# Fitting a helical minibinder to ribosomal protein bS6

The target was bS6, a protein of the small ribosomal subunit, from an Actinomycetes bacterium. The binding site was a face of its β-sheet, where hydrophobic side chains lay among mostly basic ones, flanked by a loop and a short helix.

Target sequence: MRHYEAVIIYDMAVDPQEIQVSLDKTLATISAFEGTPGSVDRWGRRTFAYEVNHKREGYYIIASFAGEPATVAELDRSLGIADEVVRHKIIRLPDNVVAARAASV

Starting minibinder, 79 residues: SKEEVLRLLEDPELEKEVEELFEAYKKGDHKKVREKIKEVAKKTKDEDQALRVVLILGVEFDVNPEPLYEKLREEMKKR

The two are predicted to dock like this:
Amino acid sequence: MRHYEAVIIYDMAVDPQEIQVSLDKTLATISAFEGTPGSVDRWGRRTFAYEVNHKREGYYIIASFAGEPATVAELDRSLGIADEVVRHKIIRLPDNVVAARAASV
Amino acid sequence: SKEEVLRLLEDPELEKEVEELFEAYKKGDHKKVREKIKEVAKKTKDEDQALRVVLILGVEFDVNPEPLYEKLREEMKKR
Repeated sequence: MRHYEAVIIYDMAVDPQEIQVSLDKTLATISAFEGTPGSVDRWGRRTFAYEVNHKREGYYIIASFAGEPATVAELDRSLGIADEVVRHKIIRLPDNVVAARAASV
Repeated sequence: SKEEVLRLLEDPELEKEVEELFEAYKKGDHKKVREKIKEVAKKTKDEDQALRVVLILGVEFDVNPEPLYEKLREEMKKR
């Protein structure tokens, strides 16, 4: 089982309730596809360094999880077609980064 | 902290250094990559902060920053 972070940028035009519904679906998908959700970190609204998919800002959530290749593949697919998501990336955390974070108090 | 990372992300000089890092990385300009890694390291206080900055900007610039993590971690350890 490998460790990942999903960086999800939501459209600011979408209601906060709809963002929460989308996030809940994402966490459920992780569990359904042999994964284990970790922390959910709300970074909030940020103005982009430059225009992304015709938007100038978005709401950032970083969700950690452990999973299998199937977990990542389904998250990539579902987030890629979600209208409320401006952009996403799923980044594998190197084992030494995971170990360093676990050693932190 | 999140607050400190968000403040760093508003620094146009750091944003420029990271953008140039990503451009050099895409071109395979290994010398420039090493140079820009040092510049990013100078503007961040620890490993977690450095990795968070490149992660967030990586998403905005459509770059997977994970291949740069080890170089950043090594540079931060020299401090």

All structures and effects were computed rather than measured, with each outcome resting on how a prediction model rated the interface. Each mutant was compared with the parent sequence, the best design up to that point, and its mutations were kept only where stated. Residues belong to the binder unless identified as the target's.

## The sheet face and its basic rim

The mutation N64D placed a negative charge on a loop residue that had rested against target I91. The mutant was expected to be a much weaker binder. D64 only grazed target K89, and E70 lost its hydrogen bond to target N96. The loop may have settled less well among these neighbours, though the contacts gave no clear cause.

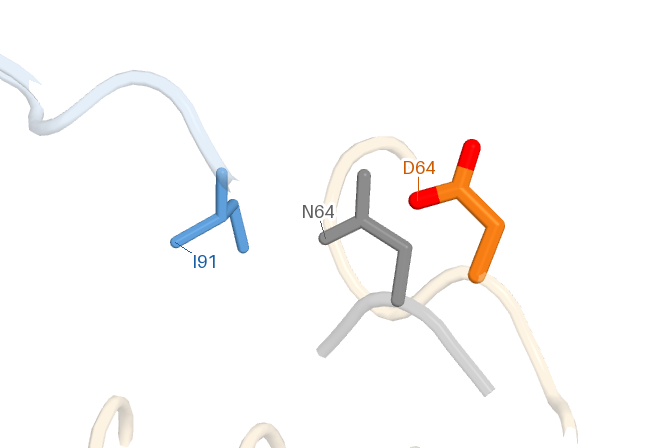
N64D near target I91, with the old side chain in gray, the new one in orange and the target in blue. The close-ups each come from a single predicted structure, whose polar contacts are dashed; the discussion ignores those that don't recur across predictions.

In E15Y+R52K+L57I+F61P, the original E15 and F61 had touched target A49, R52 had formed a salt bridge with target E5, and L57 had brushed target R46 and A49. A much weaker binder was expected, and the model could not place it reliably. Proline may have disrupted helix 4, but its effect was not isolated.

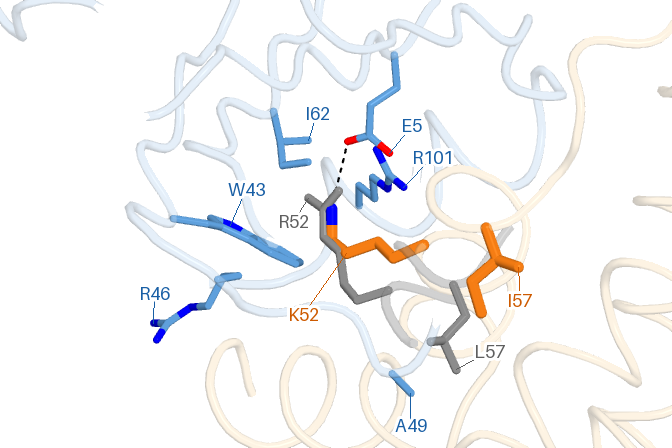
R52K and L57I with target E5, W43, R46, A49, I62 and R101.

L9Q made a polar residue of a helix 1 leucine that lay against target R46. This was expected to give a weaker binder. Q9 found no lasting partner, the binder shifted, and K2 and V5 left target W43. Leucine probably steadied the helix by covering the hydrocarbon part of the arginine.

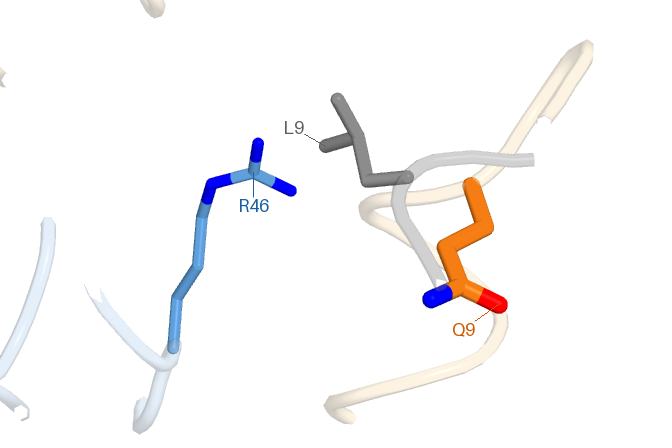
L9Q beside target R46.

K2R+R52I+V59A+P65D changed the salt-bridge partners of target D41 and E5, a valine touching target V7, I9, R87 and K89, and a proline near target I91. The combination was expected to be a much weaker binder. In a shifted pose, I52 lacked the salt bridge, A59 kept only a backbone hydrogen bond to target R87, and E60 let go of target F48 and A49. No single mutation could be blamed.

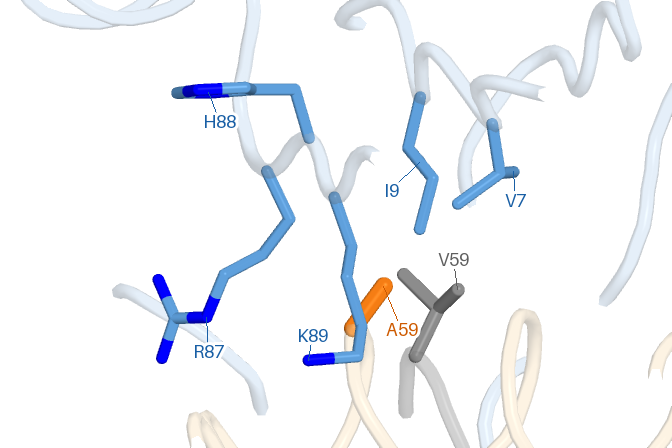
V59A with target V7, I9, R87, H88 and K89.

L57R altered a helix 4 residue in marginal contact with target R46 and A49. The expectation was a much weaker binder. R57 sat close to target R46, while E60 lost its contacts with target F48 and A49. Repulsion between the arginines likely disturbed this edge of the interface.

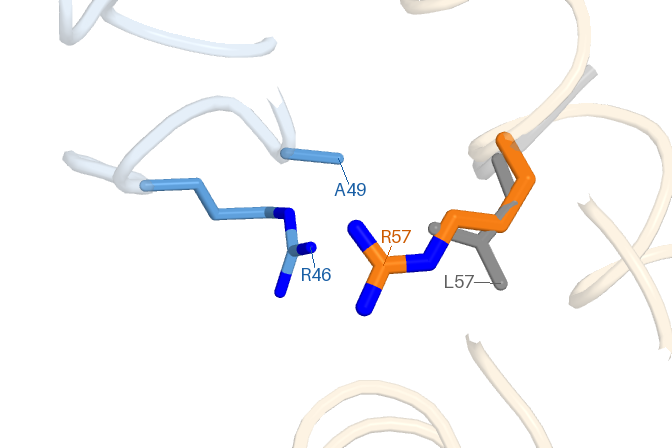
L57R near target R46 and A49.

L6V shortened a helix 1 side chain that leaned on target W43. The mutant was expected to be a far weaker binder. V6 still touched the tryptophan, so the contacts did not explain the loss. Valine's shorter reach and lower helix propensity were possible causes.

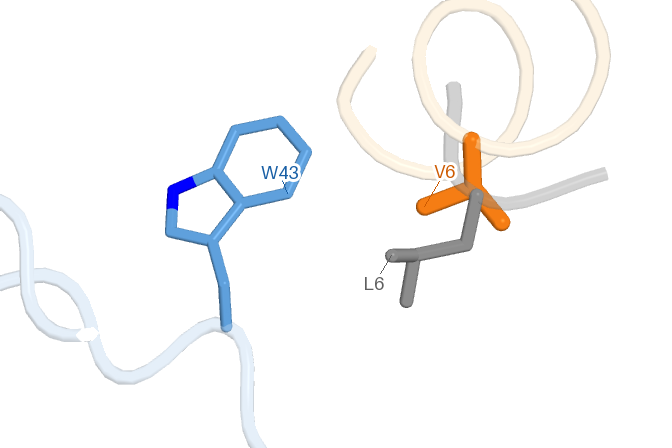
L6V beside target W43.

E60D removed one methylene from a helix 4 glutamate that paired with target R46, lay against target F48 and Y60, and hydrogen-bonded to target A49, Y60 and R87. A much weaker binder was expected. D60 kept the salt bridge and the bond to target Y60, but lost the aromatic packing as the binder moved. Glutamate's length apparently let it satisfy polar and nonpolar partners together.

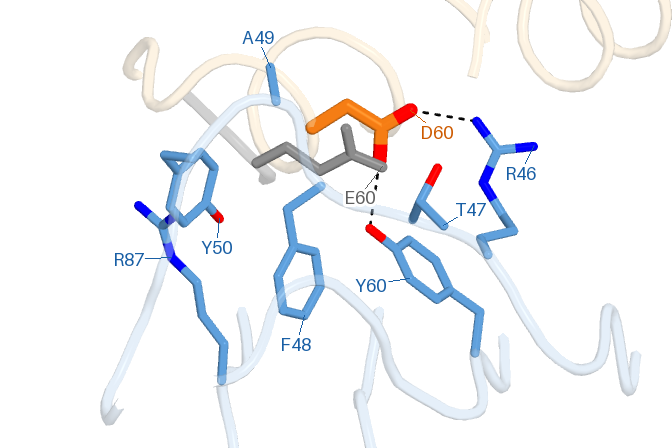
E60D with target R46, F48, A49, Y60 and R87.

R52Q+E66Q+R73Y+K77A changed the partner of target E5 and three helix 5 residues. E66 had touched target I91 and P94, R73 had touched target N96 and V97, and K77 had no regular partner. The result was expected to be a much weaker binder. Q66 bonded to the backbone of target R92 and Y73 reached target A100, but Q52 made no salt bridge and E70 lost target N96. These losses may have outweighed the gains.

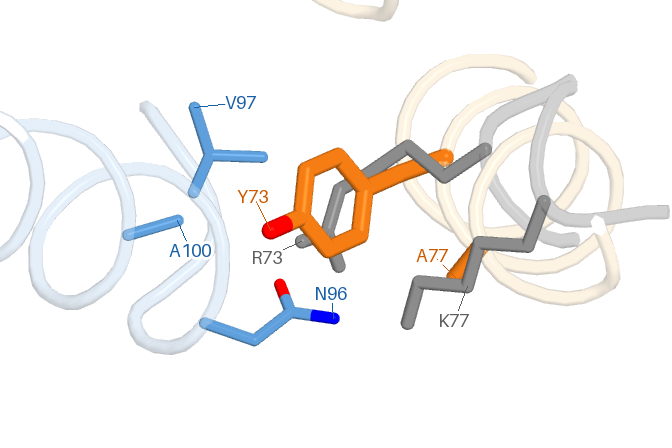
R73Y and K77A with target N96, V97 and A100.

## The central helix and its neighbours

V59A, now alone, trimmed the helix 4 valine that met target V7, I9, R87 and K89. This mutant was expected to be a stronger binder and became the parent sequence. A59 retained the backbone bond to target R87 and the contact with target K89. Elsewhere, E47 bonded to target N96, and D48 settled against target V97 and R101. Alanine, small and favourable in helices, may have seated the helix better. Its benefit had been invisible in the earlier combination.

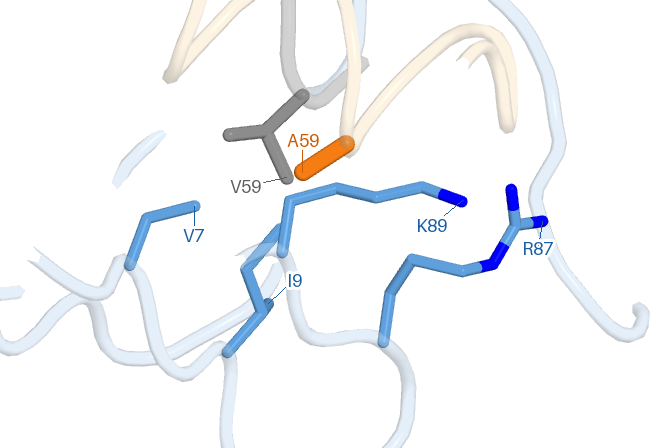
V59A with target V7, I9, R87 and K89.

E47T+R52L+L55M+E66D replaced the polar partners of target N96 and E5, a leucine covering target E5, V7, K89 and I91, and a glutamate against target I91. It was expected to be a much weaker binder than the new parent sequence. M55 still lay on the sheet, but T47 lost its hydrogen bond, L52 had no salt bridge, and D66 made only glancing contact. The missing polar anchors plausibly contributed.

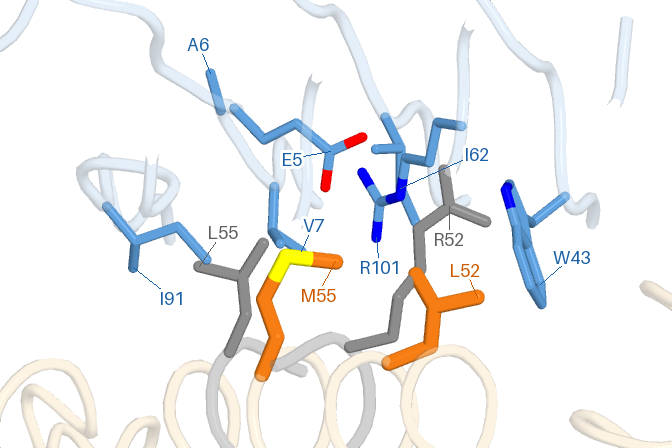
L55M and R52L with target E5, V7, W43, I62, I91 and R101.

In E15A+D48V+L57V+P65E, the original E15 had touched target A49, D48 had paired with target R101, L57 had skimmed target R46, and P65 had rested on target K89 and I91. The expected result was a far weaker binder, with no dependable binding pose. Losing a salt bridge and adding two β-branched residues to helix 4 could both have mattered.

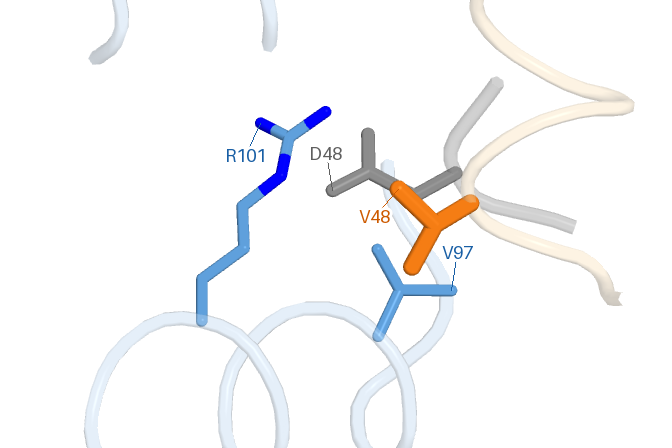
D48V near target V97 and R101.

L51R+L55F+F61M+Y69A changed much of the hydrophobic face. L51, L55 and Y69 had surrounded target I91, while F61 had met target A49 and Y50. This mutant was expected to be a much weaker binder, and its position on the target was uncertain. Added charge, extra bulk and a lost ring may together have spoiled the fit around target I91.

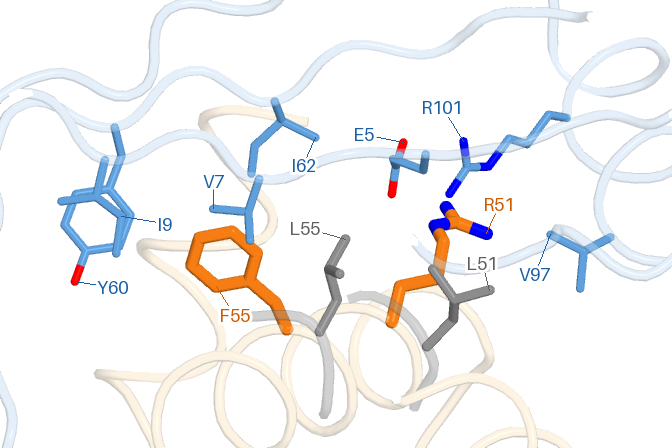
L55F and L51R, overlaid on the parent's pose, with target E5, V7, I9, Y60, I62, V97 and R101.

K2R+L55G+D62E+R73Q involved K2 on target W43, L55 on the sheet, D62 paired with target R87 and K89, and R73 bonded to target N96. A much weaker binder was expected. Although R2 gained a salt bridge to target D41, G55 scarcely reached the sheet, E62 lost target K89, and Q73 lost target N96. Glycine, which removes packing and loosens helices, was one likely contributor.

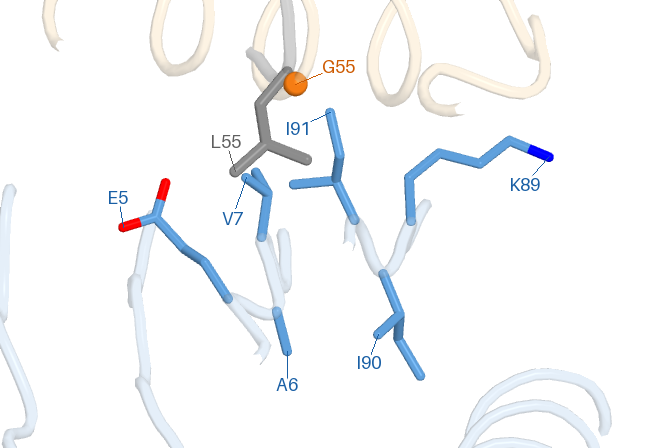
L55G with target E5, V7, K89 and I91.

## The flanking loops and helices

E15K reversed the charge of a helix 2 residue lying against target A49. The mutant was expected to be a stronger binder, and E15K joined V59A in the parent sequence. K15 kept that contact and added a backbone hydrogen bond with target Y50, while E10 regained a salt bridge to target R46. A better fit along this target loop seemed likely, since the new charge had no evident acidic partner on the target.

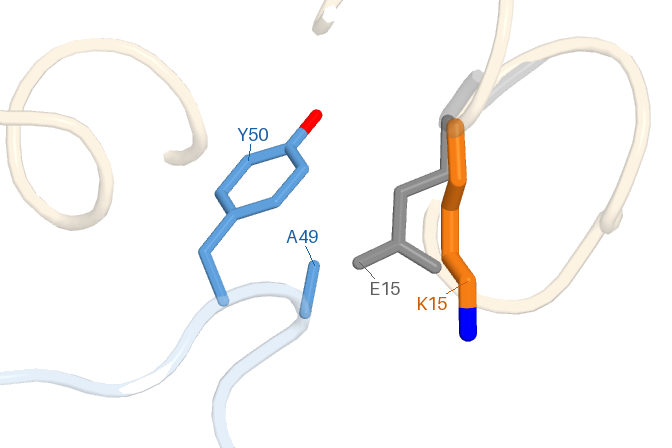
E15K beside target A49 and Y50.

R73Y, on its own, replaced the helix 5 arginine that touched target P94 and bonded to target N96. It was expected to yield a weaker binder. Y73 spread over target N96, V97 and A100, but the hydrogen bond disappeared, as did those from E47 to target N96 and from K15 to target Y50. Broader packing apparently did not repay the polar losses.

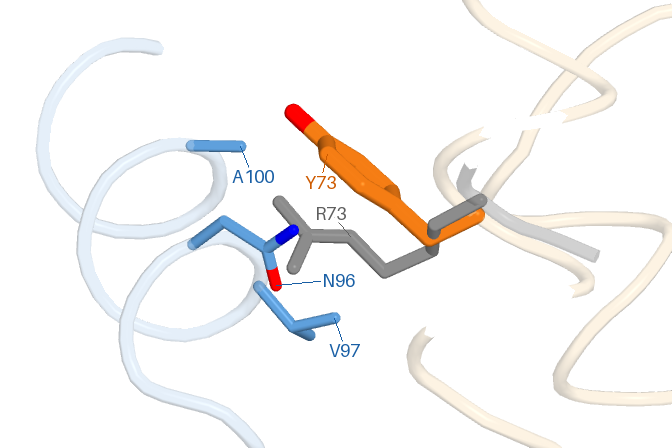
R73Y with target N96, V97 and A100, with the parent overlaid on the mutant's pose.

D48V+E60W+P65L+E66W put hydrophobic residues in place of the salt-bridge partners of target R101 and R46 and two residues touching target I91. The mutant was expected to be a much weaker binder. No trustworthy pose emerged, so lost charge pairing and crowding by the tryptophans remained conjectures.

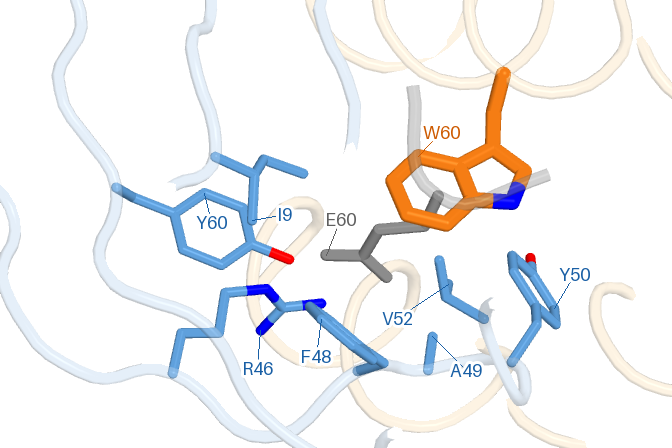
E60W, overlaid on the parent's pose, with target I9, R46, F48, A49, Y50, V52 and Y60.

F61W enlarged the helix 4 ring that rested on target Y50. A weaker binder was expected. W61 still met that tyrosine, but K15 lost its bond to it and E19 no longer touched it. The larger ring may have kept helix 2 from the loop.

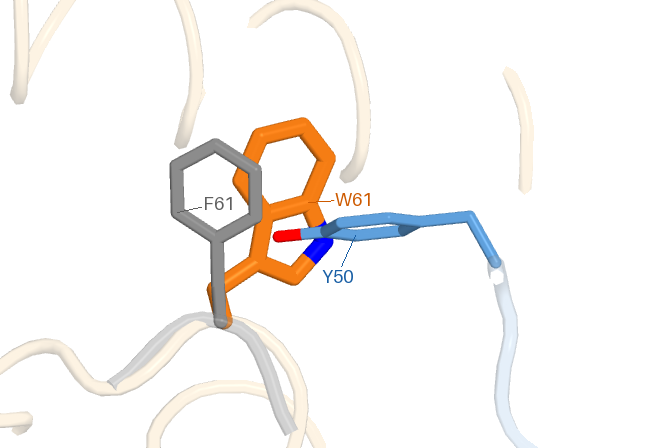
F61W beside target Y50.

In E23K+D62N+N64D+E66Q, the original E23 had no consistent target contact, D62 had paired with target R87 and K89, N64 had grazed target K89, and E66 had touched target I91 and bonded to the backbone of target R92. This mutant was expected to be a stronger binder, and all four mutations were kept. N62 lay against target R87 and hydrogen-bonded to target K89, Q66 kept the backbone bond, D64 remained marginal, and K23 had no steady partner. The contacts did not explain the gain. N64D had been unfavourable alone in the starting design, so neutralizing positions 62 and 66 may have made its charge easier to accommodate.

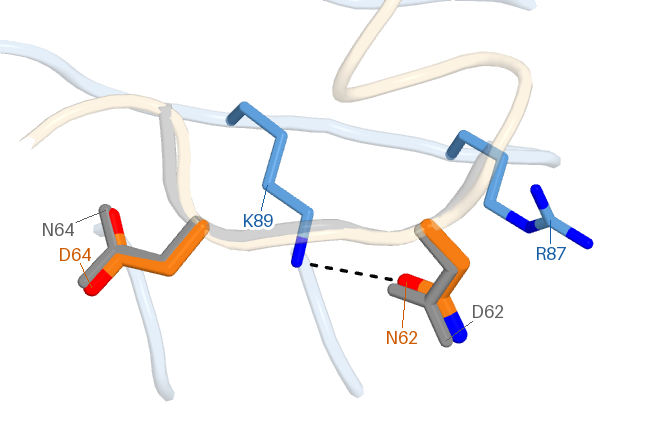
D62N and N64D near target R87 and K89.

## The whole interface

The best design carried E15K+E23K+V59A+D62N+N64D+E66Q. It was expected to be a much stronger binder than the starting design, and its interface was predicted with confidence.

Final sequence: SKEEVLRLLEDPELKKEVEELFKAYKKGDHKKVREKIKEVAKKTKDEDQALRVVLILGAEFNVDPQPLYEKLREEMKKR

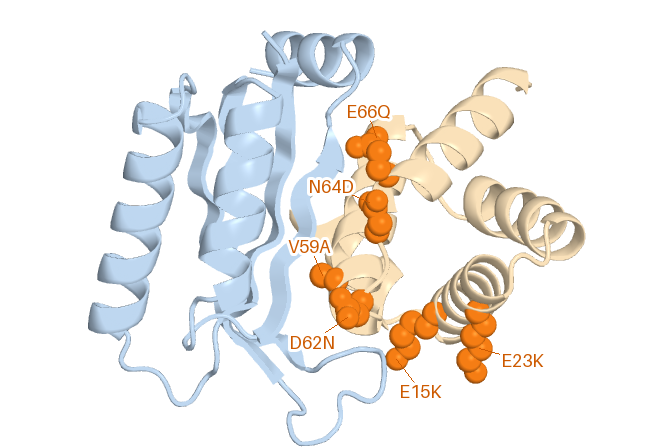
The final complex, with the target in pale blue, the binder in pale orange and the side chains changed from the start as orange spheres.

The predictions favoured a hydrophobic helix face on the sheet, with L55 over target V7 and I91, L51 and Y69 also on target I91, and a small alanine at position 59. Leucines at positions 6 and 9 suited target W43 and R46. Along the target loop bearing A49 and Y50, lysine was preferred at position 15 and phenylalanine at 61.

Around this core, they favoured polar side chains of the right reach, most clearly E60 at target R46 and Y60, and R73 at target N96. The salt bridges from R52 to target E5 and from D48 to target R101 persisted in every improved design, although neither was tested alone. Likewise, K23, N62, D64 and Q66 were supported only as a set. The predictions argued against a positive charge at position 57 beside target R46, shorter side chains at 6 or 60, a polar residue at 9, tryptophan at 61 and tyrosine at 73.